A binder for this MerR family transcriptional regulator from Variovorax faces a mixed chemical problem. The site places tyrosines and aliphatic side chains, which favor burial, close to arginines, which need water or a polar partner. All structures and binding outcomes described here came from computational prediction, and none was tested in an assay.

The target sequence: METSLTIAEVAQRTGLTAHTLRYYERIGLIAAVSRAPGGQRRYASADMDWLAFLLRLRETGMPIQGMQAFAGLRSQGDASVGERREMLEAHLAEVQARVEALQQSMQVLSTKIAHYRAIEAKVKTTPKTKRPSLSGTAPERKTSDDEHTSKPDQQRQPALRARAGQAAGNRR

The starting design, a 79-residue minibinder: QNDFFDLFFEFFLDFLDGLPDGDDEDEVDEIFDEYDELYNKDEEPSEKSFKEFFDKLGKRYGVDLRDSFEEVFKELKEL

The two are predicted to dock like this:
């Protein structure tokens, strides 16, 4: 038995609001969703599969006009499969280029870390002047940021915070 | 290109994702209309147009969107 979901159930599963889901439908990112006799939207499993895929396109940085073009091609069915494949290939190539750039940056960071570790080892083998003190040491504090110390009252707009560190649909 | 449009589109979606589900759908539909009007096909929306829209939106919902604006504009200048 195929279950259909209300817009509230879809919003809960995707982390979007009903407002965003209605806007997606309005701008053609999702096709018109079936309606119950009372007018409520009813999402089928195929709608959920498409929405999950669409959210991955957004997460990987596809521009909105590209997502709209892809959705428009999808509505043509199998006639547009080649065009849709080519669009995804181009997008994937762009994503791969960004990954490679990040990997190169990570190598630079790793080299810098190794350099600082070498300096630390040299400093540890060099005599130091030490202040006389009752306890003898500066505090050993981690500079870890406490992720629970966000300041929610500075902005009352929750949509403007990083989305609680979770991209929509990435755990589904 | 369309980079600043995409940044403001994501900003708008983030705003929509923060709205309570119980808000009046007709009022939110008016927001959709106003956002869509920014994309006049004869003329690309300007940084001023987006600022005016989000200033108005912030006043309507009693939120301060100005700091988040400034962050988006900084990202655009880095592009």
């Amino acid at each position: 038995m195929e279950t259909s979901l209300t817009i509230a159930e879809v919003a809960q599963r995707t982390g979007l609001t009903a407002h965003t889901l209605r806007y997606y439908e309005r701008i053609g990112l999702i096709a018109a969703v079936s309606r119950a006799p009372g007018g409520q939207r009813r999402y089928a499993s195929a709608d959920m599969d498409w929405l999950a895929f669409l959210l991955r396109l957004r997460e990987t940085g596809m521009p909105i006009q590209g997502m709209q073009a892809f959705a428009g091609l999808r509505s043509q069915g199998d006639a547009s499969v080649g065009e849709r494949r080519e669009m995804l290939e181009a997008h994937l190539a762009e994503v791969q280029a960004r990954v490679e750039a990040l990997q190169q940056s990570m190598q630079v960071l790793s080299t810098k870390i190794a350099h600082y570790r070498a300096i630390e080892a040299k400093v540890k083998t060099t005599p130091k002047t030490k202040r006389p003190s009752l306890s003898g040491t500066a505090p050993e504090r981690k500079t870890s940021d406490d992720e629970h110390t966000s300041k929610p009252d500075q902005q009352r707009q929750p949509a403007l915070r990083a989305r609680a560190g979770q991209a929509a649909g990435n755990r589904r | 290109q369309n980079d600043f449009f995409d940044l403001f589109f994501e900003f708008f979606l983030d705003f929509l994702d923060g709205l309570p589900d119980g808000d009046d759908e007709d009022e939110v539909d008016e927001i959709f209309d106003e956002y869509d009007e920014l994309y006049n096909k004869d003329e690309e929306p300007s940084e001023k147009s987006f600022k005016e829209f989000f200033d108005k939106l912030g006043k309507r919902y009693g939120v301060d969107l100005r700091d988040s604006f400034e962050e988006v504009f900084k990202e655009l200048k880095e592009l």

The binder laid its first helix across the target's T20, Y23, Y24, R58 and I64, while its second faced H19, R22 and R26. Mutations below are always in the binder, and each step was compared with the parent, the best design up to that point.

Step 1 combined E10D and E25Q. E10 had formed a salt bridge with the target's R58, and E25 had rested against its R22. The pair was predicted to be neutral and was not kept. Although the binder moved, D10 retained the bridge and Q25 the contact, suggesting that a shorter acid could serve at position 10.

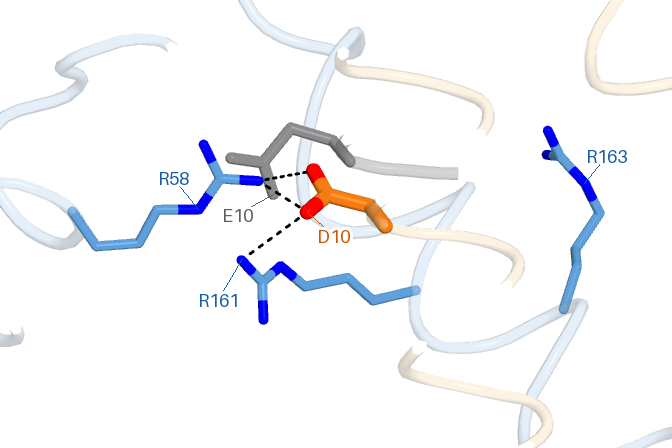
E10D near the target's R58, R161 and R163, with the old side chain in gray, the new one in orange and target residues in blue. Only one of the repeated predictions is pictured each time, with dashes for its possible hydrogen bonds; the discussion ignores those that don't recur across predictions.

Step 2 paired E10D with D33A, in the second helix, where D33 had bridged to the target's R26. Expected affinity was essentially unchanged, so the parent stayed. A33 only grazed R26, while D10 paired with both R58 and R161 of the target. The lost bridge may have been dispensable, or offset by the new one.

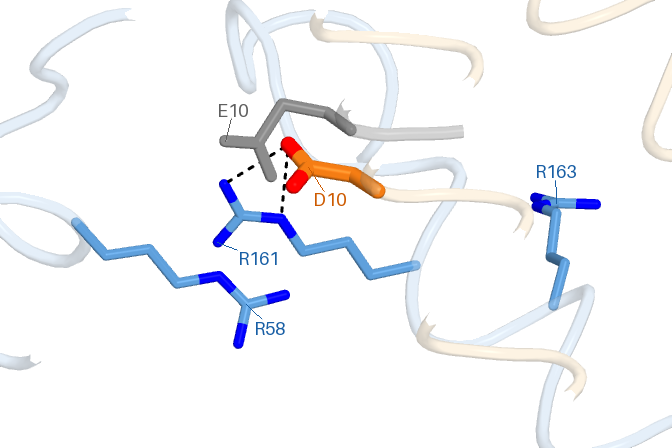
E10D with the target's R58, R161 and R163.

Step 3 introduced N2E and D3E at the start of the first helix. N2 had hydrogen-bonded to the target's Q65, and D3 had no consistent partner. The predicted effect was positive, and both were carried forward. E2 merely brushed the target's P63 and Q65, and E3 made no lasting contact, so the contacts explained little. Glutamate's greater helix propensity may have helped.

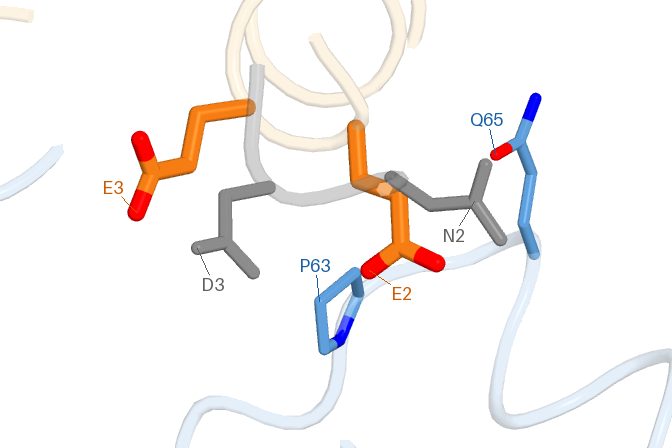
N2E and D3E beside the target's P63 and Q65.

In step 4, F32W accompanied E71L. F32 had lain against the target's R22, Y23 and R26, whereas E71, in the fourth helix, had no regular contact. The pair was predicted to be strongly deleterious and was dropped. The variant could not be placed reliably on the target. An indole may have been too large for that space, though E71L could also have been responsible.

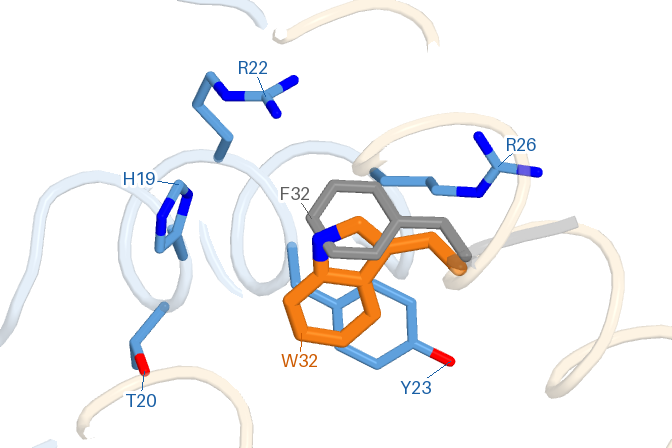
F32W, overlaid on the parent's pose, with the target's H19, R22, Y23 and R26.

Step 5 made Q1S and F5L. Q1 had no stable partner, and F5 skimmed the target's Q65. These mutations were expected to enhance affinity and joined the parent. The binder settled differently, but S1 remained free and L5 still only skimmed Q65, leaving no direct explanation.

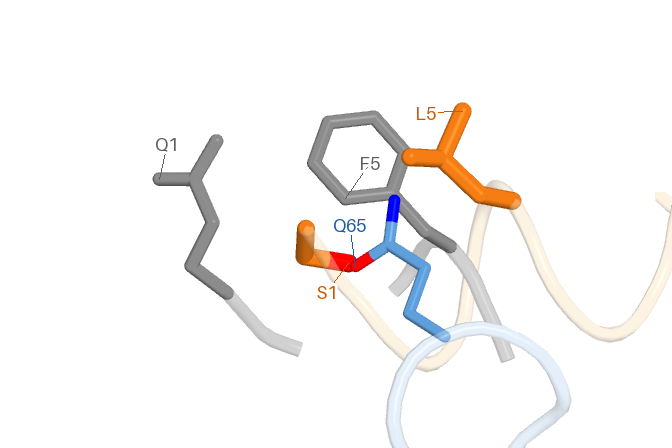
F5L and Q1S, with the target's Q65.

Step 6 tried F12L and F32M. Both phenylalanines had contacted the target's Y23, with F32 also reaching its R22 and R26. The predicted effect was sharply negative, and neither was retained. No dependable binding arrangement emerged. Aliphatic side chains probably replaced the flat rings around Y23 poorly, although the two losses could not be separated.

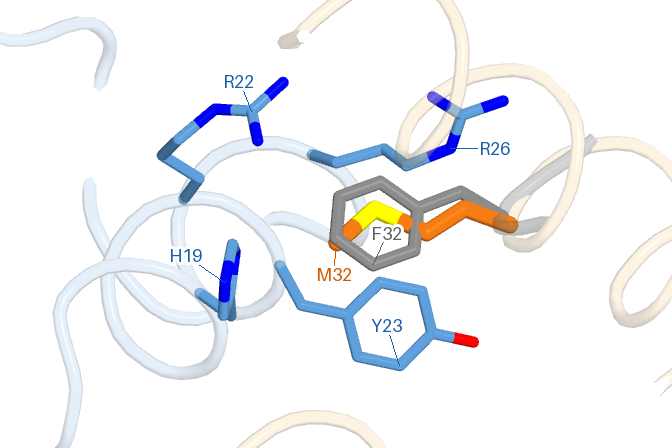
F32M with the target's H19, R22, Y23 and R26.

Step 7 brought E2Y and P20Q. E2 now leaned on the target's P63, and P20, in the loop after the first helix, lightly touched its H19. The combination was expected to reduce affinity and was discarded. Y2 met the target's Q65, and the Q20 backbone hydrogen-bonded to H19. However, the binder moved and its D6 lost a bridge to the target's R58, which may have outweighed those gains.

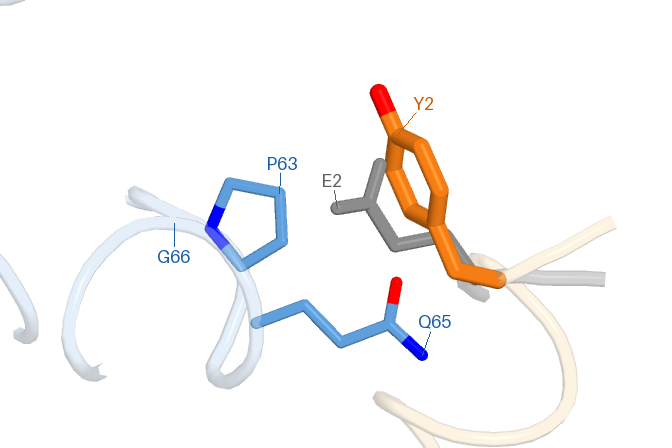
E2Y near the target's P63, Q65 and G66.

Step 8 joined E10R, V28I and S68Y. On the target, E10 had bridged to R58, V28 had touched H19, and S68, in the fourth helix, had grazed R171. Together they were predicted to be deleterious, and the parent stood. I28 kept its contact, and Y68 reached the target's A159, L160 and R163. R10 hydrogen-bonded to the target's backbone but put positive charge beside R58, a plausible cost.

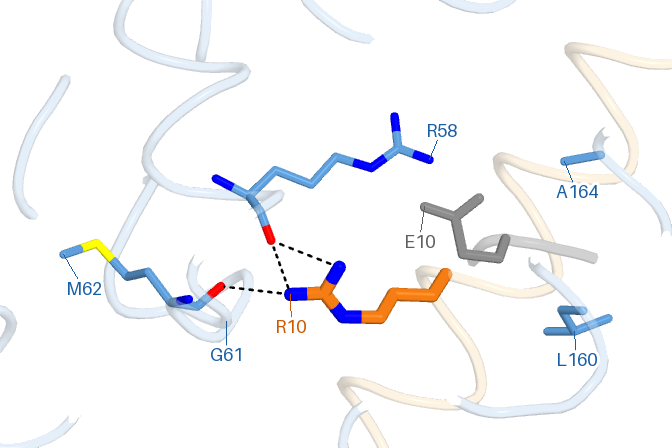
E10R with the target's R58, G61, M62 and L160.

Step 9 combined E10Q, F12M and V28I, whose original residues had engaged the target's R58, Y23 and H19, respectively. Expected affinity fell steeply, and the set was rejected. The predicted complex was too uncertain to interpret. Losing an acid beside R58, a ring beside Y23, or both may have been to blame.

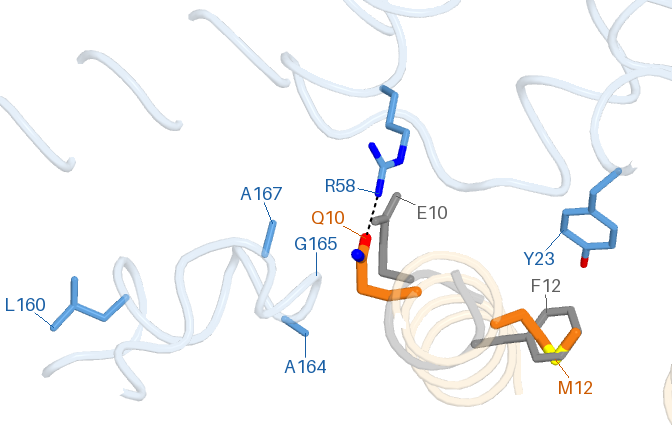
E10Q and F12M with the target's Y23, R58, L160 and A164.

Step 10 made L13I and D17Q in the first helix. L13 had rested on the target's T20, and D17 had hydrogen-bonded to its T17 and T20. The pair was predicted to be beneficial and entered the parent. In an adjusted pose, I13 met the target's Y24. Q17 kept both hydrogen bonds and also engaged the target's backbone at G15 and T17. An amide can donate hydrogen bonds as well as accept them, which, with its longer reach, probably suited this polar edge, though I13 may have shared the credit.

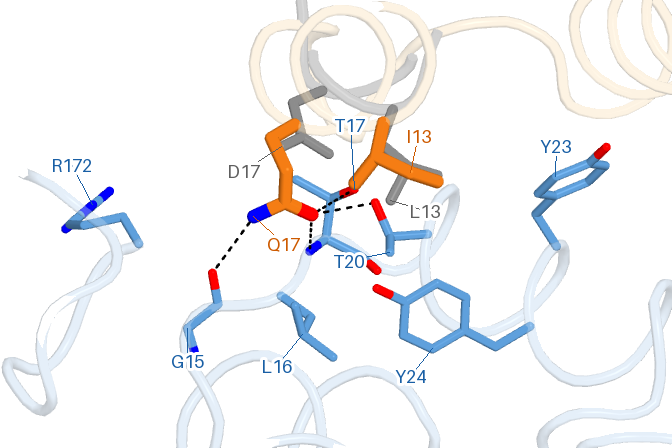
D17Q and L13I with the target's G15, L16, T17, T20 and Y24.

Step 11 tested D23V and L65I. D23, in a loop, had glanced off the target's H19, and L65, in the fourth helix, had no persistent contact. The predicted effect was negligible, and the parent was retained. The binder moved, but both replacements stayed just as peripheral, which may explain the tolerance.

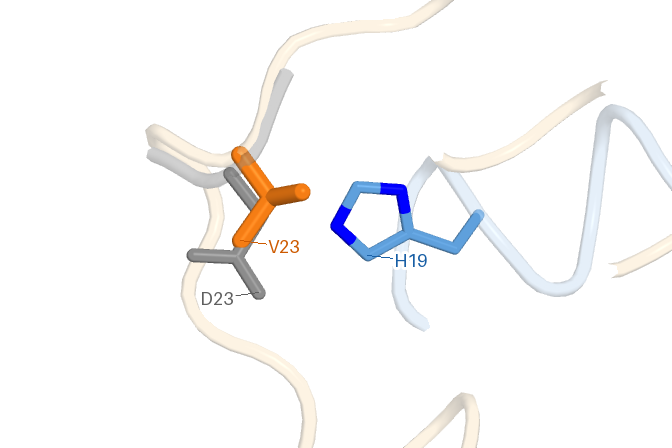
D23V beside the target's H19.

In step 12, D29W came with L79P. D29 had formed a salt bridge with the target's R22, while the C-terminal L79 had no firm partner. A large negative effect was predicted, and both were abandoned. W29 lay against the target's R26 instead, P79 remained free, and the displaced binder lost the bridge from D6 to the target's R58. Giving up these charge pairs was a likely cost.

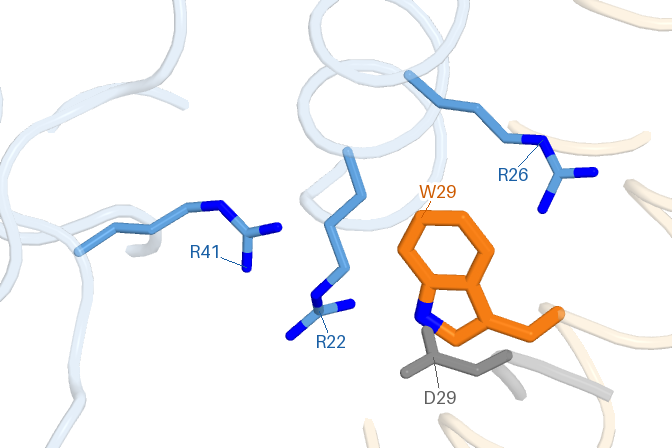
D29W with the target's R22, R26 and R41.

Step 13 paired I13V with D36Y. I13 had contacted the target's Y24, and D36 had both hydrogen-bonded to its Y23 and bridged to its R26. The mutations were expected to reduce affinity greatly and were not kept. No trustworthy placement resulted. Tyrosine could hardly have reproduced the small acid's double role, and valine may also have left a gap.

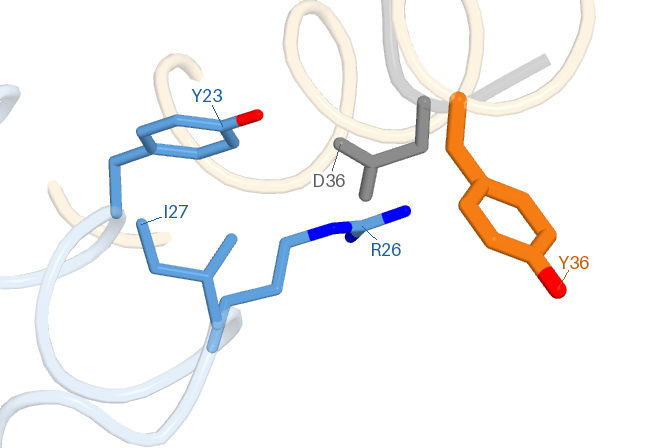
D36Y, overlaid on the parent's pose, with the target's Y23, R26 and I27.

Step 14 introduced D6Q and Q17V. On the target, D6 had engaged R58, P63 and the I64 backbone, while Q17 had hydrogen-bonded to G15, T17 and T20. This pair was predicted to be highly deleterious and was set aside. How it would dock was unresolved. Glutamine lacks the charge and valine cannot form side-chain hydrogen bonds, so either end of the helix may have lost its anchor.

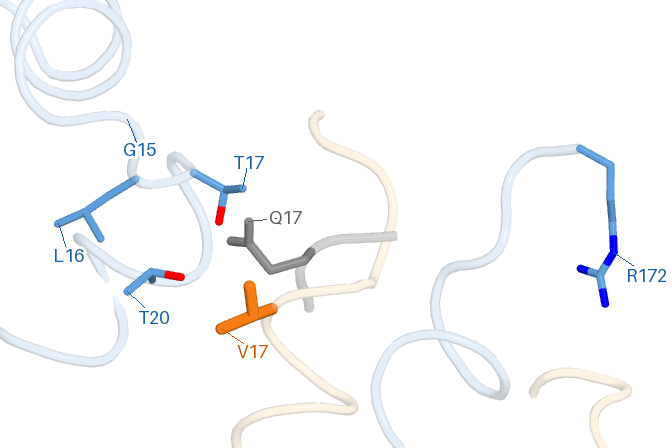
Q17V with the target's G15, L16, T17 and T20.

Step 15 combined F9H, I13Y and D14W. F9 had nestled against the target's I27 and I64, I13 had met its Y24, and D14 had brushed its R163. The predicted effect was strongly negative, leaving the parent in place. H9 lost I27, W14 made only faint contact, and Y13 spread across the target's L16, T20, Y24 and R58. The binder's D6 lost its R58 bridge and I64 hydrogen bond. Crowding, or a polar ring in a hydrophobic patch, could have accounted for the loss.

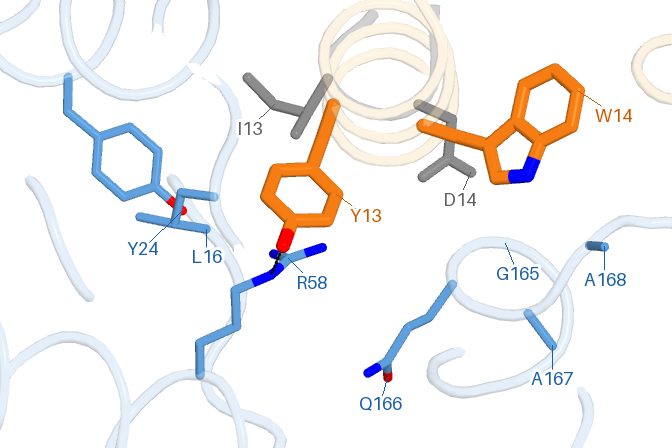
D14W and I13Y with the target's L16, Y24, R58, G165 and A168.

Step 16 made D14A, D23V and E37Y. D14 and D23 had only grazed the target's R163 and H19, respectively, and E37, in the second helix, had no consistent partner. The trio was expected to enhance affinity and was adopted. V23 and Y37 stayed peripheral, but A14 fitted against the target's G165, and the binder's D6 and L7 gained contacts with its R161 and L160. A small side chain may have let this target helix approach, although D14A was never tested alone.

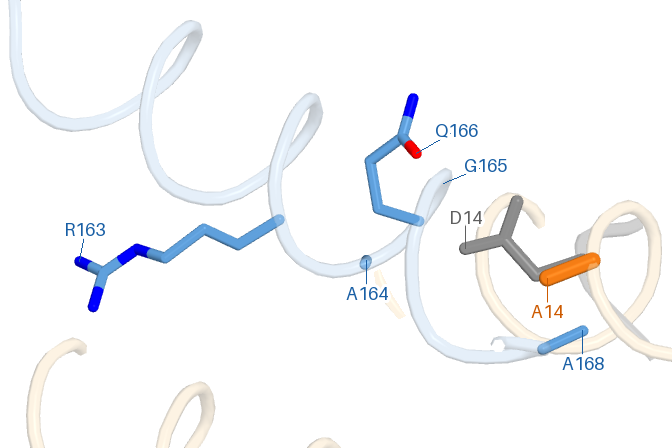
D14A with the target's R163, A164, G165 and A168.

Step 17 tried F12R and L79S. F12 had lain against the target's Y23, and L79 now touched its R156. The pair was predicted to be severely deleterious and was rejected. S79 lost its contact, and R12 still reached Y23 but brought positive charge near the target's R26. Repulsion may have compounded the loss of the ring, since every variant lacking F12 had fared badly, always alongside other mutations.

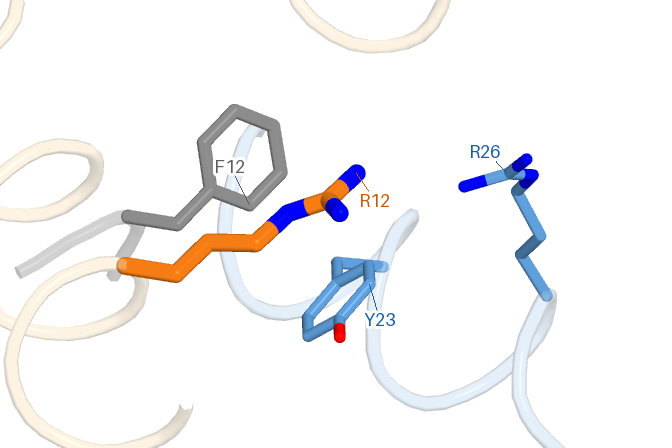
F12R with the target's Y23 and R26.

The best design was the one from step 16, carrying Q1S, N2E, D3E, F5L, L13I, D14A, D17Q, D23V and E37Y. It was predicted to bind far better than the starting design, with a confidently modelled interface.

Its sequence: SEEFLDLFFEFFIAFLQGLPDGVDEDEVDEIFDEYDYLYNKDEEPSEKSFKEFFDKLGKRYGVDLRDSFEEVFKELKEL

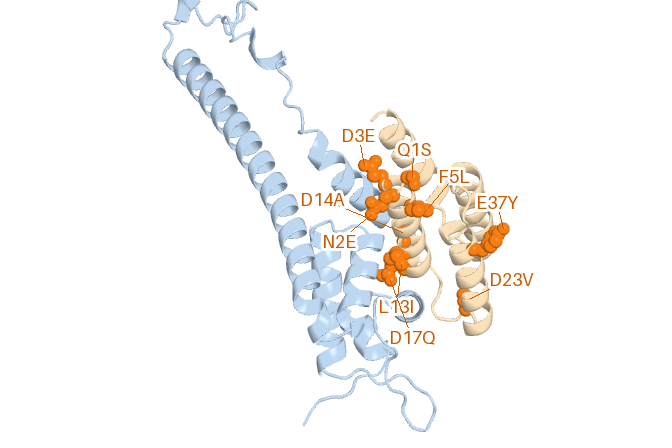
The final complex, with the target in pale blue, the binder in pale orange and the side chains that differ from the start as orange spheres.

The predictions favored a hydrophobic center, with the binder's F9 against the target's I27 and I64, F12 and F32 around its Y23, and a mid-sized I13 by its Y24. Around this they favored acids: the binder's D6 and either E10 or D10 for the target's R58, D29 for its R22, and D36 for its Y23 and R26, while D33 appeared more expendable. At the edges, they favored the binder's Q17 hydrogen-bonding to the target's G15, T17 and T20, and a small A14 facing its G165. They disfavored replacing the central phenylalanines, trading anchoring acids for neutral or bulky residues, and placing positive charge near the target's R26 or R58. Because mutations always came in groups, each of these preferences remained an inference.